Designing a Nanobody Against a Small Helical Regulator

The target is a putative transcriptional regulator from Gammaproteobacteria, and the sequence used here may be just one domain of it. The binder is a nanobody, a single antibody domain that makes most of its contacts through three loops, CDR1, CDR2 and CDR3. The site poses a mixed chemical problem. One part, on a helix, offers an acidic side chain beside greasy ones. Another helix presents glutamine, histidine and leucine, and a nearby loop adds glycines and more leucines. A binder has to satisfy the polar groups and cover the greasy ones at the same time.

Both the structures and the outcomes below were computed, not measured, so every statement about binding is a prediction from a model. Residues are numbered sequentially along each chain, not by an antibody numbering scheme.

Target sequence: MPTTNEKYLTYEQVADLLCMSTGGLRNRMSRGELMPPSVKVGRRRLFPQSELHKWLAEQGGLLTQGSN

Starting binder: QVQLVETGGGLVQAGGSLRLSCAASGRTSSIGHMAWFRQAPGTEREFVALITRRGTALYADSVKGRFVISRDNDKNMAYLQMNSLKSEDTAIYYCGATLRGRTLPGLGPSSVDYWGQGTQVTVSS

Predicted starting complex, target first:
Amino acid sequence: MPTTNEKYLTYEQVADLLCMSTGGLRNRMSRGELMPPSVKVGRRRLFPQSELHKWLAEQGGLLTQGSN
Amino acid sequence: QVQLVETGGGLVQAGGSLRLSCAASGRTSSIGHMAWFRQAPGTEREFVALITRRGTALYADSVKGRFVISRDNDKNMAYLQMNSLKSEDTAIYYCGATLRGRTLPGLGPSSVDYWGQGTQVTVSS
């Protein structure tokens, strides 16, 4: 269920924030890899901003493999 | 190299507003995200807001709904509009920038590649 006053982000917006391609992010989801929390709303998968913020705040470089 | 210079800090009464600006110079084409962090005495530098080149913004929960980050890519500027200021917002505010094309590792200070010198914001009651 969406929470009151919560903003939701799309796959594209999350990929933009993480500096990943949208396809790359979708592939991580399909393979069950480490991902920010999300919810299904109808046919769409959305990422609550507060959960994304918390998830990113807790990461210690887990997504930087091969960067640069 | 990239240099960042913050302006717009100052003293303001609680409930008031301030607008911070950050001017980037140097190799600005290498900048990915721009961000604001803040540091109060006796605390670690903490994330406030971040904005991508495409305009996607992310906010710390403590400022969401009160602060608005924006950027002008042509002028190499980032802005932080701070409304409904509280005494808890008193801090040195730092502009930060990340290198373009790197996966964002997190929201800690170590994720930021370039820092400004900071601008003081003081909110009095």

In the starting model, CDR2 faced the target's D16 and L17 through the binder's T52, R54 and T56, while L58 lay against the target's Q49 and H53. In CDR1, the side chain of H33 hydrogen-bonded to the backbone of the target's L17. In CDR3, L104 paired backbone to backbone with the target's L18, and L107 sat against H53 and L56. Each round below applied one or more swaps to the working design, the best version so far.

Round 1. Against the working design, T52R + Y59M was predicted to lose on binding by a wide margin, so neither swap was kept. Both positions are in CDR2. T52 had hydrogen-bonded to the target's D16 and packed against D16 and L17, while Y59 had only brushed Q49 and H53. The model found no reliable placement for the new binder, so its contacts can't be compared. Arginine's charge should have appealed to an acidic D16, so its much greater size may have been the obstacle, though Y59M could also have contributed.

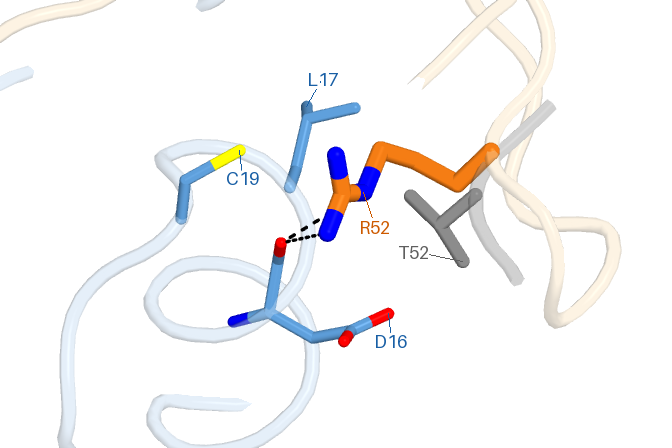
Close-up of T52R, with the old side chain in gray, the new one in orange and the target's D16, L17 and C19 in blue. Here and below, any dashes link polar atoms that lie close in one sampled model; the text follows the consensus of the predictions, so the two can differ.

Round 2. Binding of the target after T56N + Y59Q + T103L was predicted to improve, and all three swaps were carried forward. In CDR2, N56 kept every contact T56 had made: packing on the target's Q13 and L17 and a hydrogen bond to D16. Q59 gained a hydrogen bond to Q49, which Y59 had only grazed. In CDR3, T103 had touched several target residues lightly, whereas L103 packed on M20 and T64. A larger, greasier side chain probably suits M20 better, but the three swaps were not tested separately.

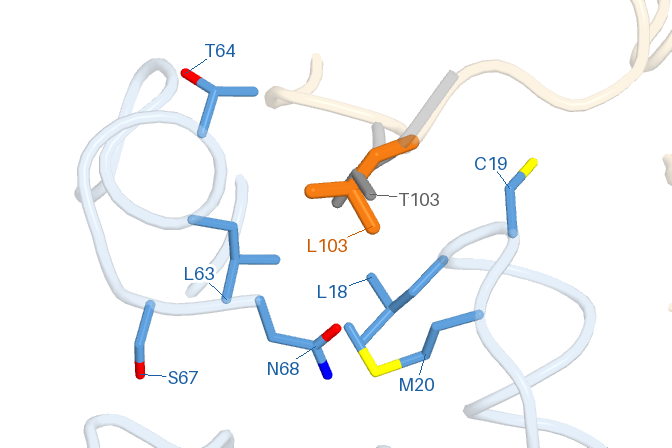
Close-up of T103L, with the target's L18, C19, M20, L63, T64, S67 and N68.

Round 3. According to the structural model, T52N + Q59T + L103I greatly decreased predicted binding, and the working design stayed as it was. The swaps put at risk T52's hydrogen bond to the target's D16, Q59's hydrogen bond to Q49 and L103's packing on M20 and T64. No trustworthy pose emerged to show which of these survived. Asparagine is polar and isoleucine is as greasy as leucine, so the broad chemistry was largely preserved. The contacts don't explain the size of the loss, and no single swap can be blamed.

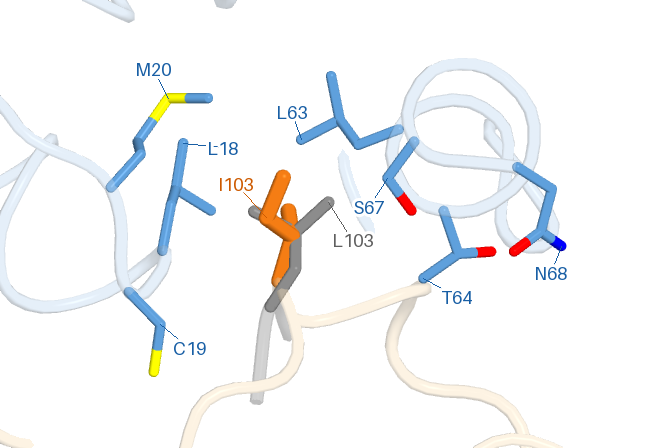
Close-up of L103I, with the target's L18, C19, M20, L63, T64, S67 and N68.

Round 4. Bearing H33Y + R102V + L104F, the binder was predicted to bind the target far less strongly, and the swaps were dropped. H33, in CDR1, had hydrogen-bonded to the backbone of the target's L17 and packed on L17 and C19. In CDR3, R102 had made slight contact with C19, while L104 had packed on L18 and paired with its backbone. The variant's position could not be modelled with confidence. Phenylalanine is bulkier than leucine and may have crowded the spot beside L18, but three changes at once leave the cause open.

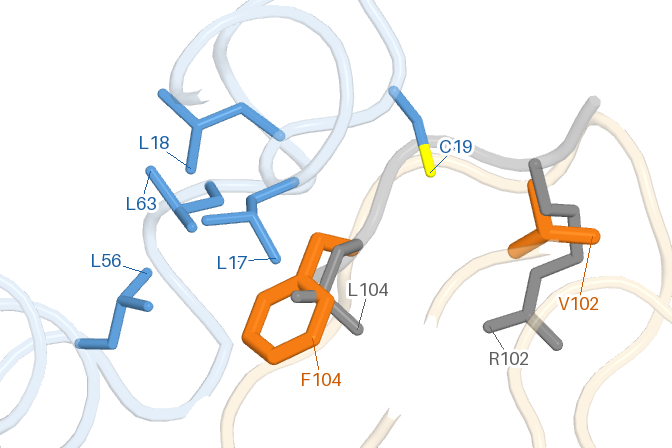
Close-up of L104F and R102V, with the target's L17, L18, C19, L56 and L63.

Round 5. Against the working design, T52N + L107F was expected to lose heavily on binding, so T52 and L107 both stayed. T52 had supplied the hydrogen bond to the target's D16 along with packing on D16 and L17. L107, in CDR3, had packed on H53 and L56. The model gave no dependable view of the new interface. Phenylalanine is greasy like leucine but larger and flat, so a poor fit near H53 and L56 is one possible reason, with T52N another.

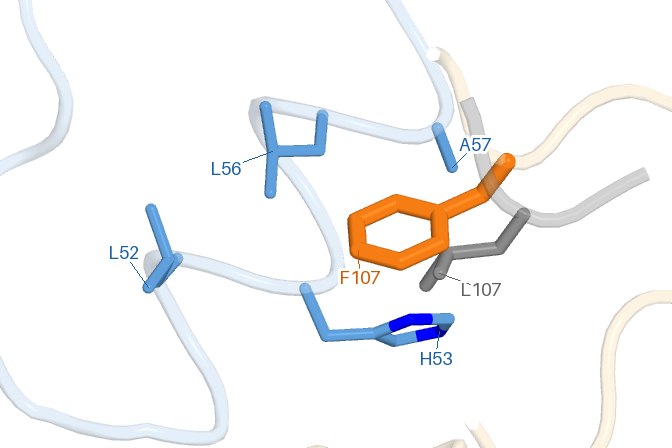
Close-up of L107F, with the target's L52, H53, L56 and A57.

Round 6. Binding of the target after T52V + L58F was predicted to deteriorate sharply, and neither swap was adopted. Valine is close to threonine in size but lacks the hydroxyl, so it could not replace T52's side-chain hydrogen bond to the target's D16. L58, also in CDR2, had packed on Q49 and H53, and phenylalanine would bring more bulk there. The lost polar group is a plausible reason for the result, but the new binder had no reliable modelled placement and L58F was changed at the same time.

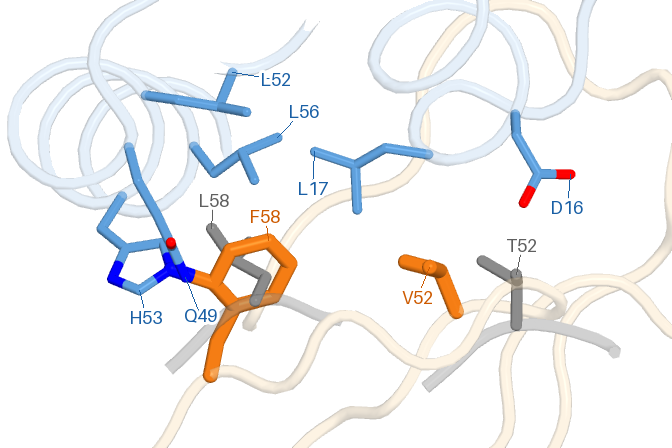
Close-up of L58F and T52V, with the target's D16, L17, Q49, L52, H53 and L56.

Round 7. According to the structural model, P105K + G106M increased predicted binding to the target, and both swaps joined the working design. These CDR3 neighbors face the target's loop. P105 had paired backbone to backbone with G61; K105 paired with L62 instead and packed on L62 and L63. G106 had little contact with L56 and G61, while M106 packed on L63. Nearby, the binder's L103 exchanged T64 for L62, and L107 gave up H53 but gained A57 and a backbone pairing with L56. The longer side chains probably cover more of the greasy loop, though their separate shares are unknown.

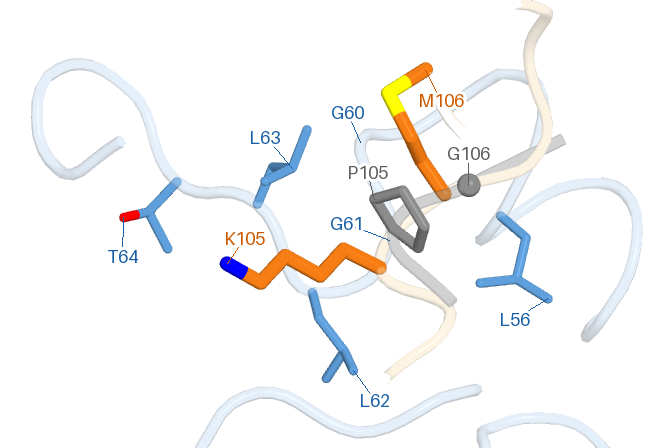
Close-up of P105K and G106M, with the target's L56, G60, G61, L62, L63 and T64.

Round 8. Bearing Q59S + M106L, the binder was predicted to bind the target much less strongly, so Q59 and M106 remained. This time the contacts could be compared. S59 touched the target's Q49 and H53 as lightly as Q59 had in the current model. L106 lost the packing on L63 and merely grazed L56. Next to it, K105 lost its backbone pairing with L62 and its packing on L62 and L63, while L107 regained H53. Leucine is greasy but shorter than methionine, so reach may matter here.

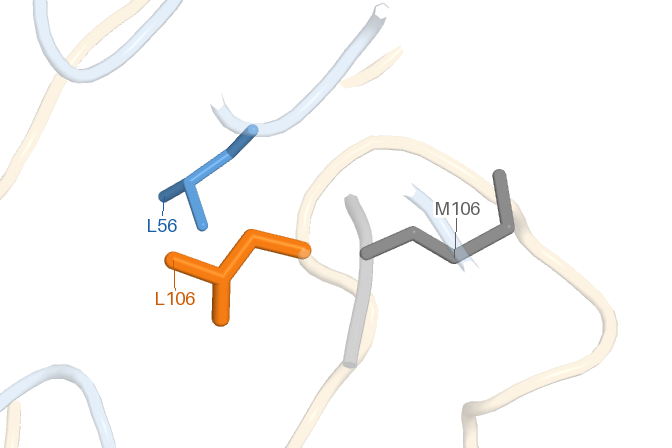
Close-up of M106L, with the old binder laid onto the new pose and the target's L56 shown.

Round 9. Against the working design, R54G + K105P was predicted to lose on binding by a large margin, and it was set aside. R54, in CDR2, had packed on the target's D16, and glycine has no side chain to do that. K105P restored the proline of the starting binder, putting at risk the backbone pairing with L62 and the packing on L62 and L63. Proline lacks the backbone hydrogen that other residues can offer, which may have hurt, but the modelled pose was too uncertain to confirm it or to separate the two swaps.

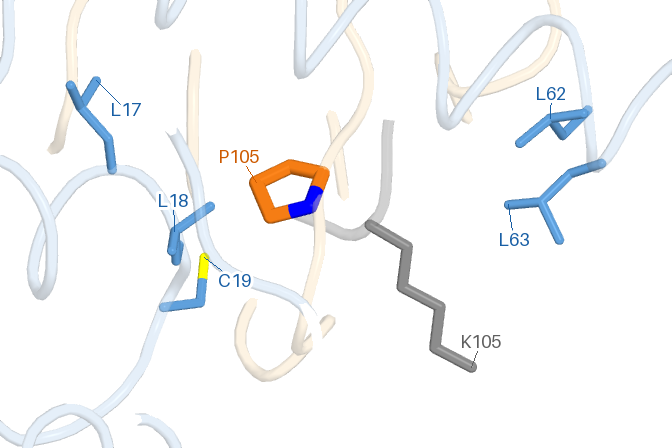
Close-up of K105P, with the target's L17, L18, C19, L62 and L63.

Round 10. Binding of the target after R54N + A57I was predicted to improve, and both CDR2 swaps were carried forward. R54 had packed on the target's D16; N54 kept that packing and added a hydrogen bond. I57 made the same slight contact with L17 and Q49 as A57 had. Elsewhere in the binder, L58 now also packed on L52, the backbone of Q59 hydrogen-bonded to Q49, and K64 formed a hydrogen bond to Q49 as well. A compact polar side chain seems to suit D16, though A57I may have helped indirectly.

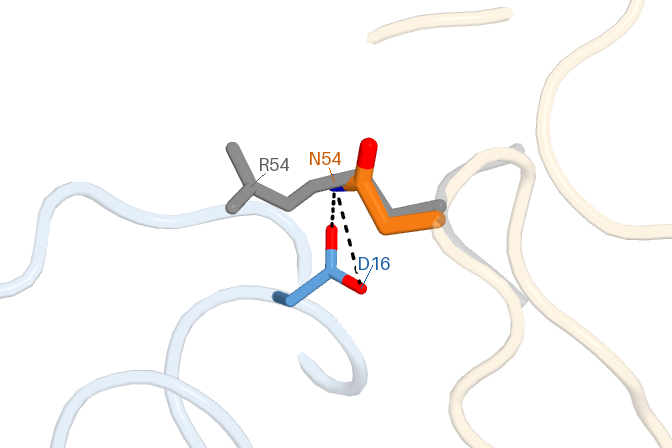
Close-up of R54N, with the target's D16.

Round 11. According to the structural model, L50P + L58V + L107F strongly decreased predicted binding, so the working design was unchanged. L50 had barely met the target's L17. L58 had packed on Q49, L52 and H53, and L107 had packed on L56 and A57 while pairing with L56's backbone. Valine is smaller than leucine and phenylalanine larger, so both contacts with the second helix were put at risk. Proline may also have stiffened CDR2. With no firm pose for the variant, these possibilities can't be told apart.

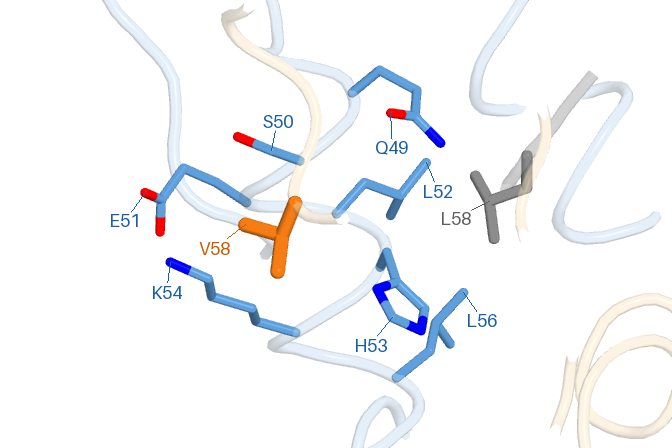
Close-up of L58V, with the variant laid onto the earlier design's pose and the target's Q49, S50, E51, L52, H53, K54 and L56.

Round 12. Bearing T52A + I57T + L58S, the binder was predicted to bind the target far less strongly, and all three CDR2 swaps were rejected. Alanine removed the hydroxyl that T52 had used to reach the target's D16. Serine replaced L58's greasy bulk, which had packed on Q49, L52 and H53, with something small and polar. I57 had only skimmed L17 and Q49. Loss of both polar and greasy contact is a reasonable inference, but the model offered no secure placement to test it.

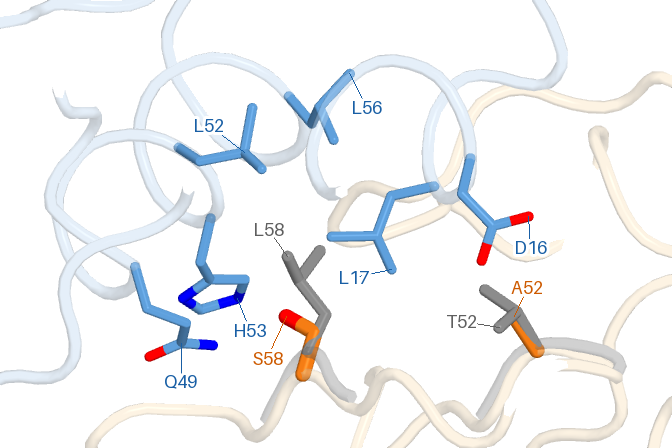
Close-up of L58S and T52A, with the variant laid onto the earlier design's pose and the target's D16, L17, Q49, L52, H53 and L56.

Round 13. Against the working design, N56Y + L103F was predicted to lose badly on binding, and neither swap was retained. N56 had packed on the target's Q13 and L17 and hydrogen-bonded to D16. L103 had packed on M20 and L62. Both replacements are aromatic and considerably larger, so crowding is a likely explanation. It remains a guess, because the new arrangement could not be placed with confidence and the swaps came together.

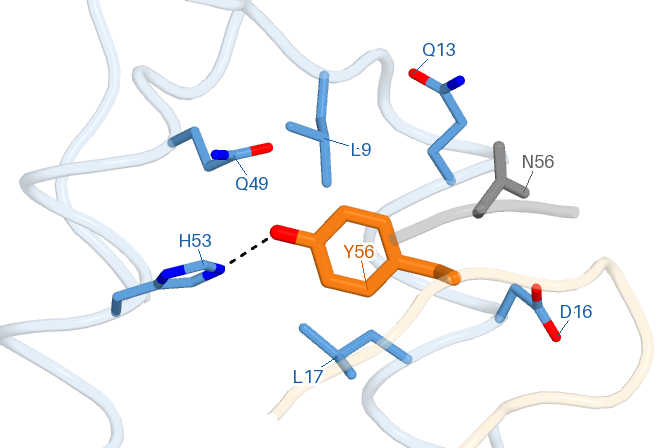
Close-up of N56Y, with the target's L9, Q13, D16, L17, Q49 and H53.

Round 14. Binding of the target after T52R + M106S was predicted to deteriorate severely, so T52 and M106 were left in place. Arginine again replaced the small threonine that had bonded to the target's D16 and packed on D16 and L17. In CDR3, serine took over from M106, which had packed on L63. Serine is short and polar, poorly matched to a greasy leucine. The variant's contacts could not be resolved, and either swap may have done the damage.

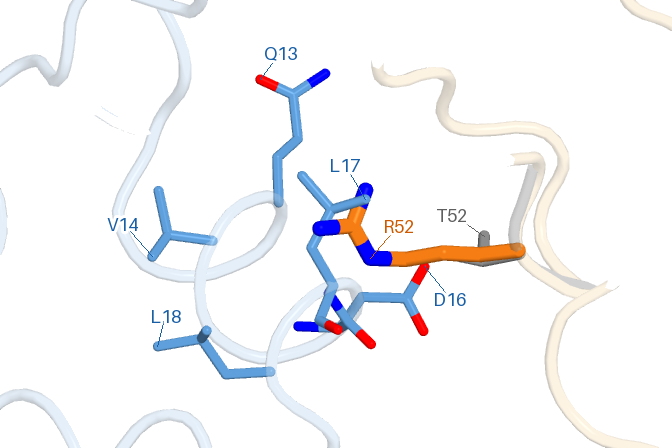
Close-up of T52R, with the variant laid onto the earlier design's pose and the target's Q13, V14, D16, L17 and L18.

Round 15. According to the structural model, L58K + L103H + L104W greatly decreased predicted binding, and the three leucines stayed. L58 had covered the target's Q49, L52 and H53; L103 had packed on M20 and L62; L104 had packed on L18 and paired with its backbone. Lysine brought charge, histidine brought polarity and tryptophan brought bulk. All three are departures from a medium-sized greasy side chain, which may be what these spots need. No credible pose was available to apportion the loss.

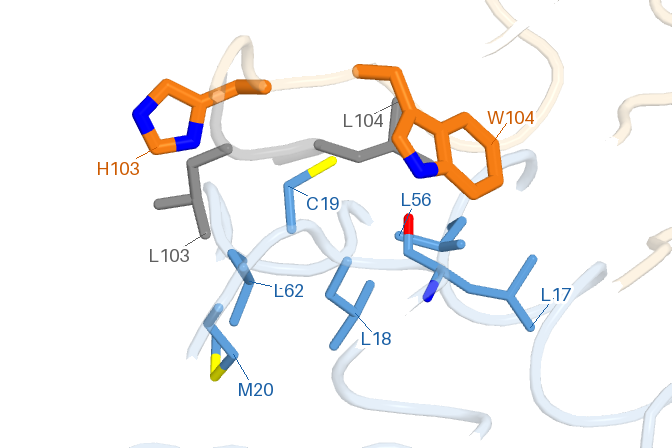
Close-up of L103H and L104W, with the variant laid onto the earlier design's pose and the target's L17, L18, C19, M20, L56 and L62.

Round 16. Bearing M106S + L107F, the binder was predicted to bind the target much less strongly, and both CDR3 swaps were discarded. S106 lost M106's packing on the target's L63 and only skimmed L56. F107 packed on L52, H53 and L56, but gave up A57 and the backbone pairing with L56. K105 also lost its backbone pairing with L62, though it gained packing on T64; L103 came away from L62, and K64 lost its hydrogen bond to Q49. F107's new greasy contacts evidently did not offset these losses in the prediction.

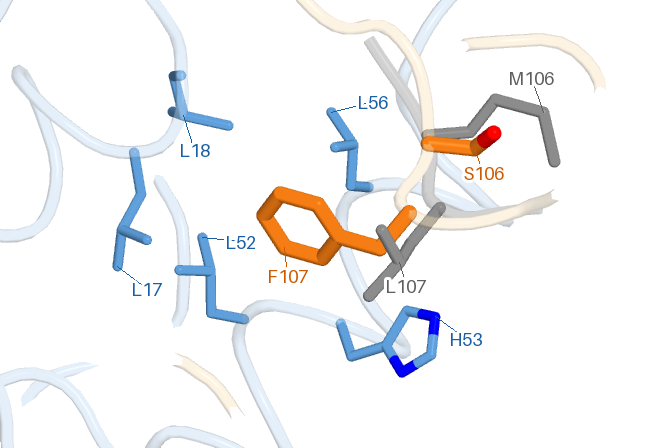
Close-up of L107F and M106S, with the old binder laid onto the new pose and the target's L17, L18, L52, H53 and L56.

Round 17. Against the working design, N56T + L103Y was predicted to lose on binding by a wide margin, so N56 and L103 were kept. T56, the starting residue, made the same contacts as N56: packing on the target's Q13 and L17 and a hydrogen bond to D16. Y103 packed on C19 and M20 but no longer on L62. K105 lost both its backbone pairing and its packing with L62, and K64 lost its bond to Q49. The changed contacts point toward Y103, whose larger, more polar side chain may fit poorly, but they don't prove it.

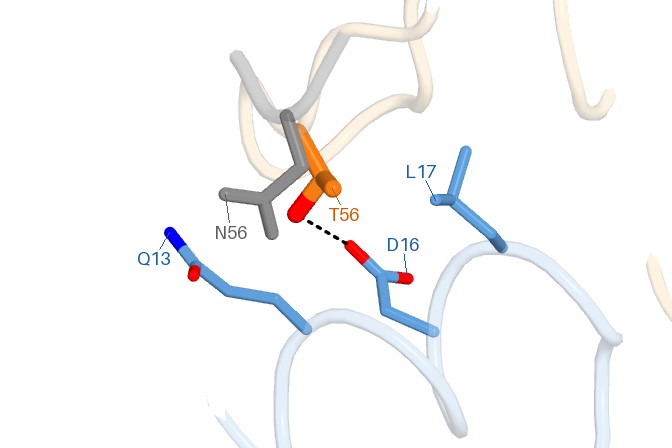
Close-up of N56T, with the target's Q13, D16 and L17.

Round 18. Binding of the target after T52H + L103I was predicted to deteriorate markedly, and the pair was not carried forward. Histidine can form hydrogen bonds, but it is larger than the T52 that had bonded to the target's D16 and packed on D16 and L17. Isoleucine matches leucine in size and greasiness and differs in where it branches, at a position that had packed on M20 and L62. Histidine's size is one possible cause, but no dependable pose was found to settle it.

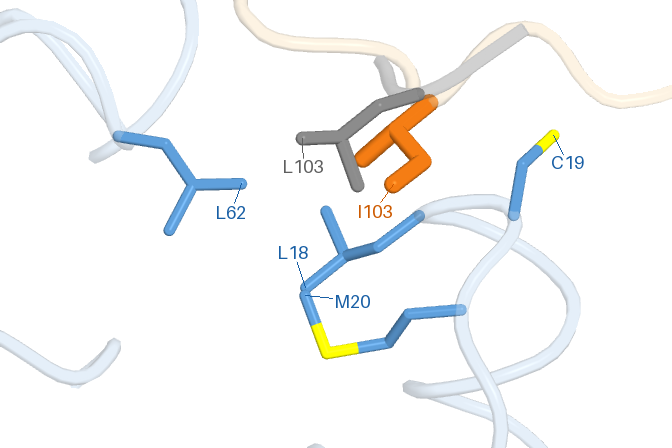
Close-up of L103I, with the variant laid onto the earlier design's pose and the target's L18, C19, M20 and L62.

Round 19. According to the structural model, N56I + L104R strongly decreased predicted binding, so the working design stood. Isoleucine could still offer greasy contact near the target's L17, but its side chain cannot make N56's hydrogen bond to D16. Arginine placed a long, charged side chain where L104 had packed on L18. Either mismatch could account for the loss; the variant could not be positioned reliably, so the model doesn't say which.

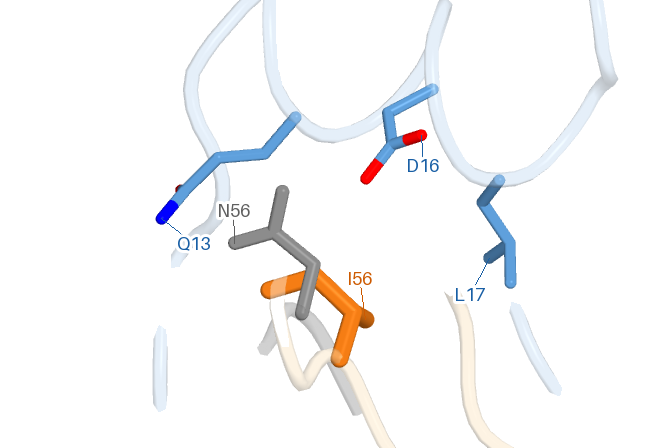
Close-up of N56I, with the target's Q13, D16 and L17.

The overall best was therefore the design reached in round 10, carrying T56N + Y59Q + T103L + P105K + G106M + R54N + A57I. It was predicted to bind far more strongly than the starting binder, with a confidently modelled interface.

Final binder: QVQLVETGGGLVQAGGSLRLSCAASGRTSSIGHMAWFRQAPGTEREFVALITRNGNILQADSVKGRFVISRDNDKNMAYLQMNSLKSEDTAIYYCGATLRGRLLKMLGPSSVDYWGQGTQVTVSS

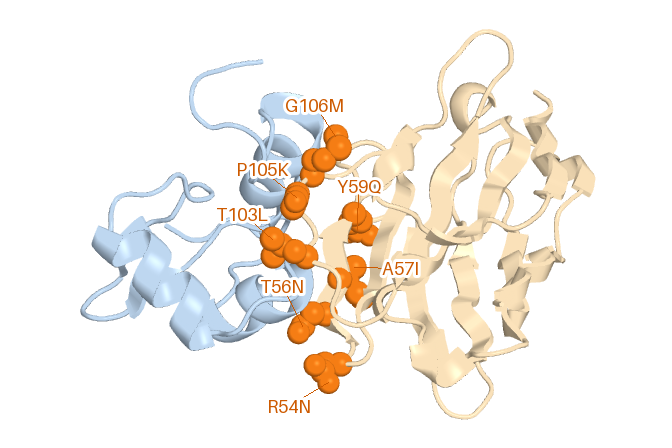
The whole final complex, with the target in pale blue, the binder in pale orange and the side chains that differ from the start as orange spheres.

What this target wants from a binder

The predictions favor small polar side chains in CDR2 facing the target's D16. In the final model, the binder's T52, N54 and N56 all hydrogen-bond to it. T52 looks the least replaceable: arginine, asparagine, valine, alanine and histidine all appeared in losing designs, though always alongside other swaps. At 54, asparagine is favored over arginine. At 56, threonine kept the same contacts as asparagine, so the preference there is less certain, while tyrosine and isoleucine appeared only in losing designs.

Leucine is favored at binder positions 58, 103, 104 and 107, which cover the target's L18, M20, L52, H53, L56, A57 and L62 between them. Larger aromatic, charged or polar replacements at these positions are best avoided, and even the close relatives valine at 58 and isoleucine at 103 came out behind. None was tested alone. H33 also looks worth keeping for its bond to the backbone of L17, although its one replacement was tried with two other changes.

Against the loop around L62 and L63, the predictions favor lysine at 105 and methionine at 106, long side chains that pack there while K105 pairs with L62's backbone. Proline at 105 and leucine or serine at 106 are best avoided. Q59 and K64 add polar contacts to Q49, and K64 also forms a salt bridge with E6. The broad lesson is to pair compact polar groups with D16, fit leucines to the greasy surface and protect the backbone pairings of CDR3, remembering that swaps made together leave their individual effects in doubt.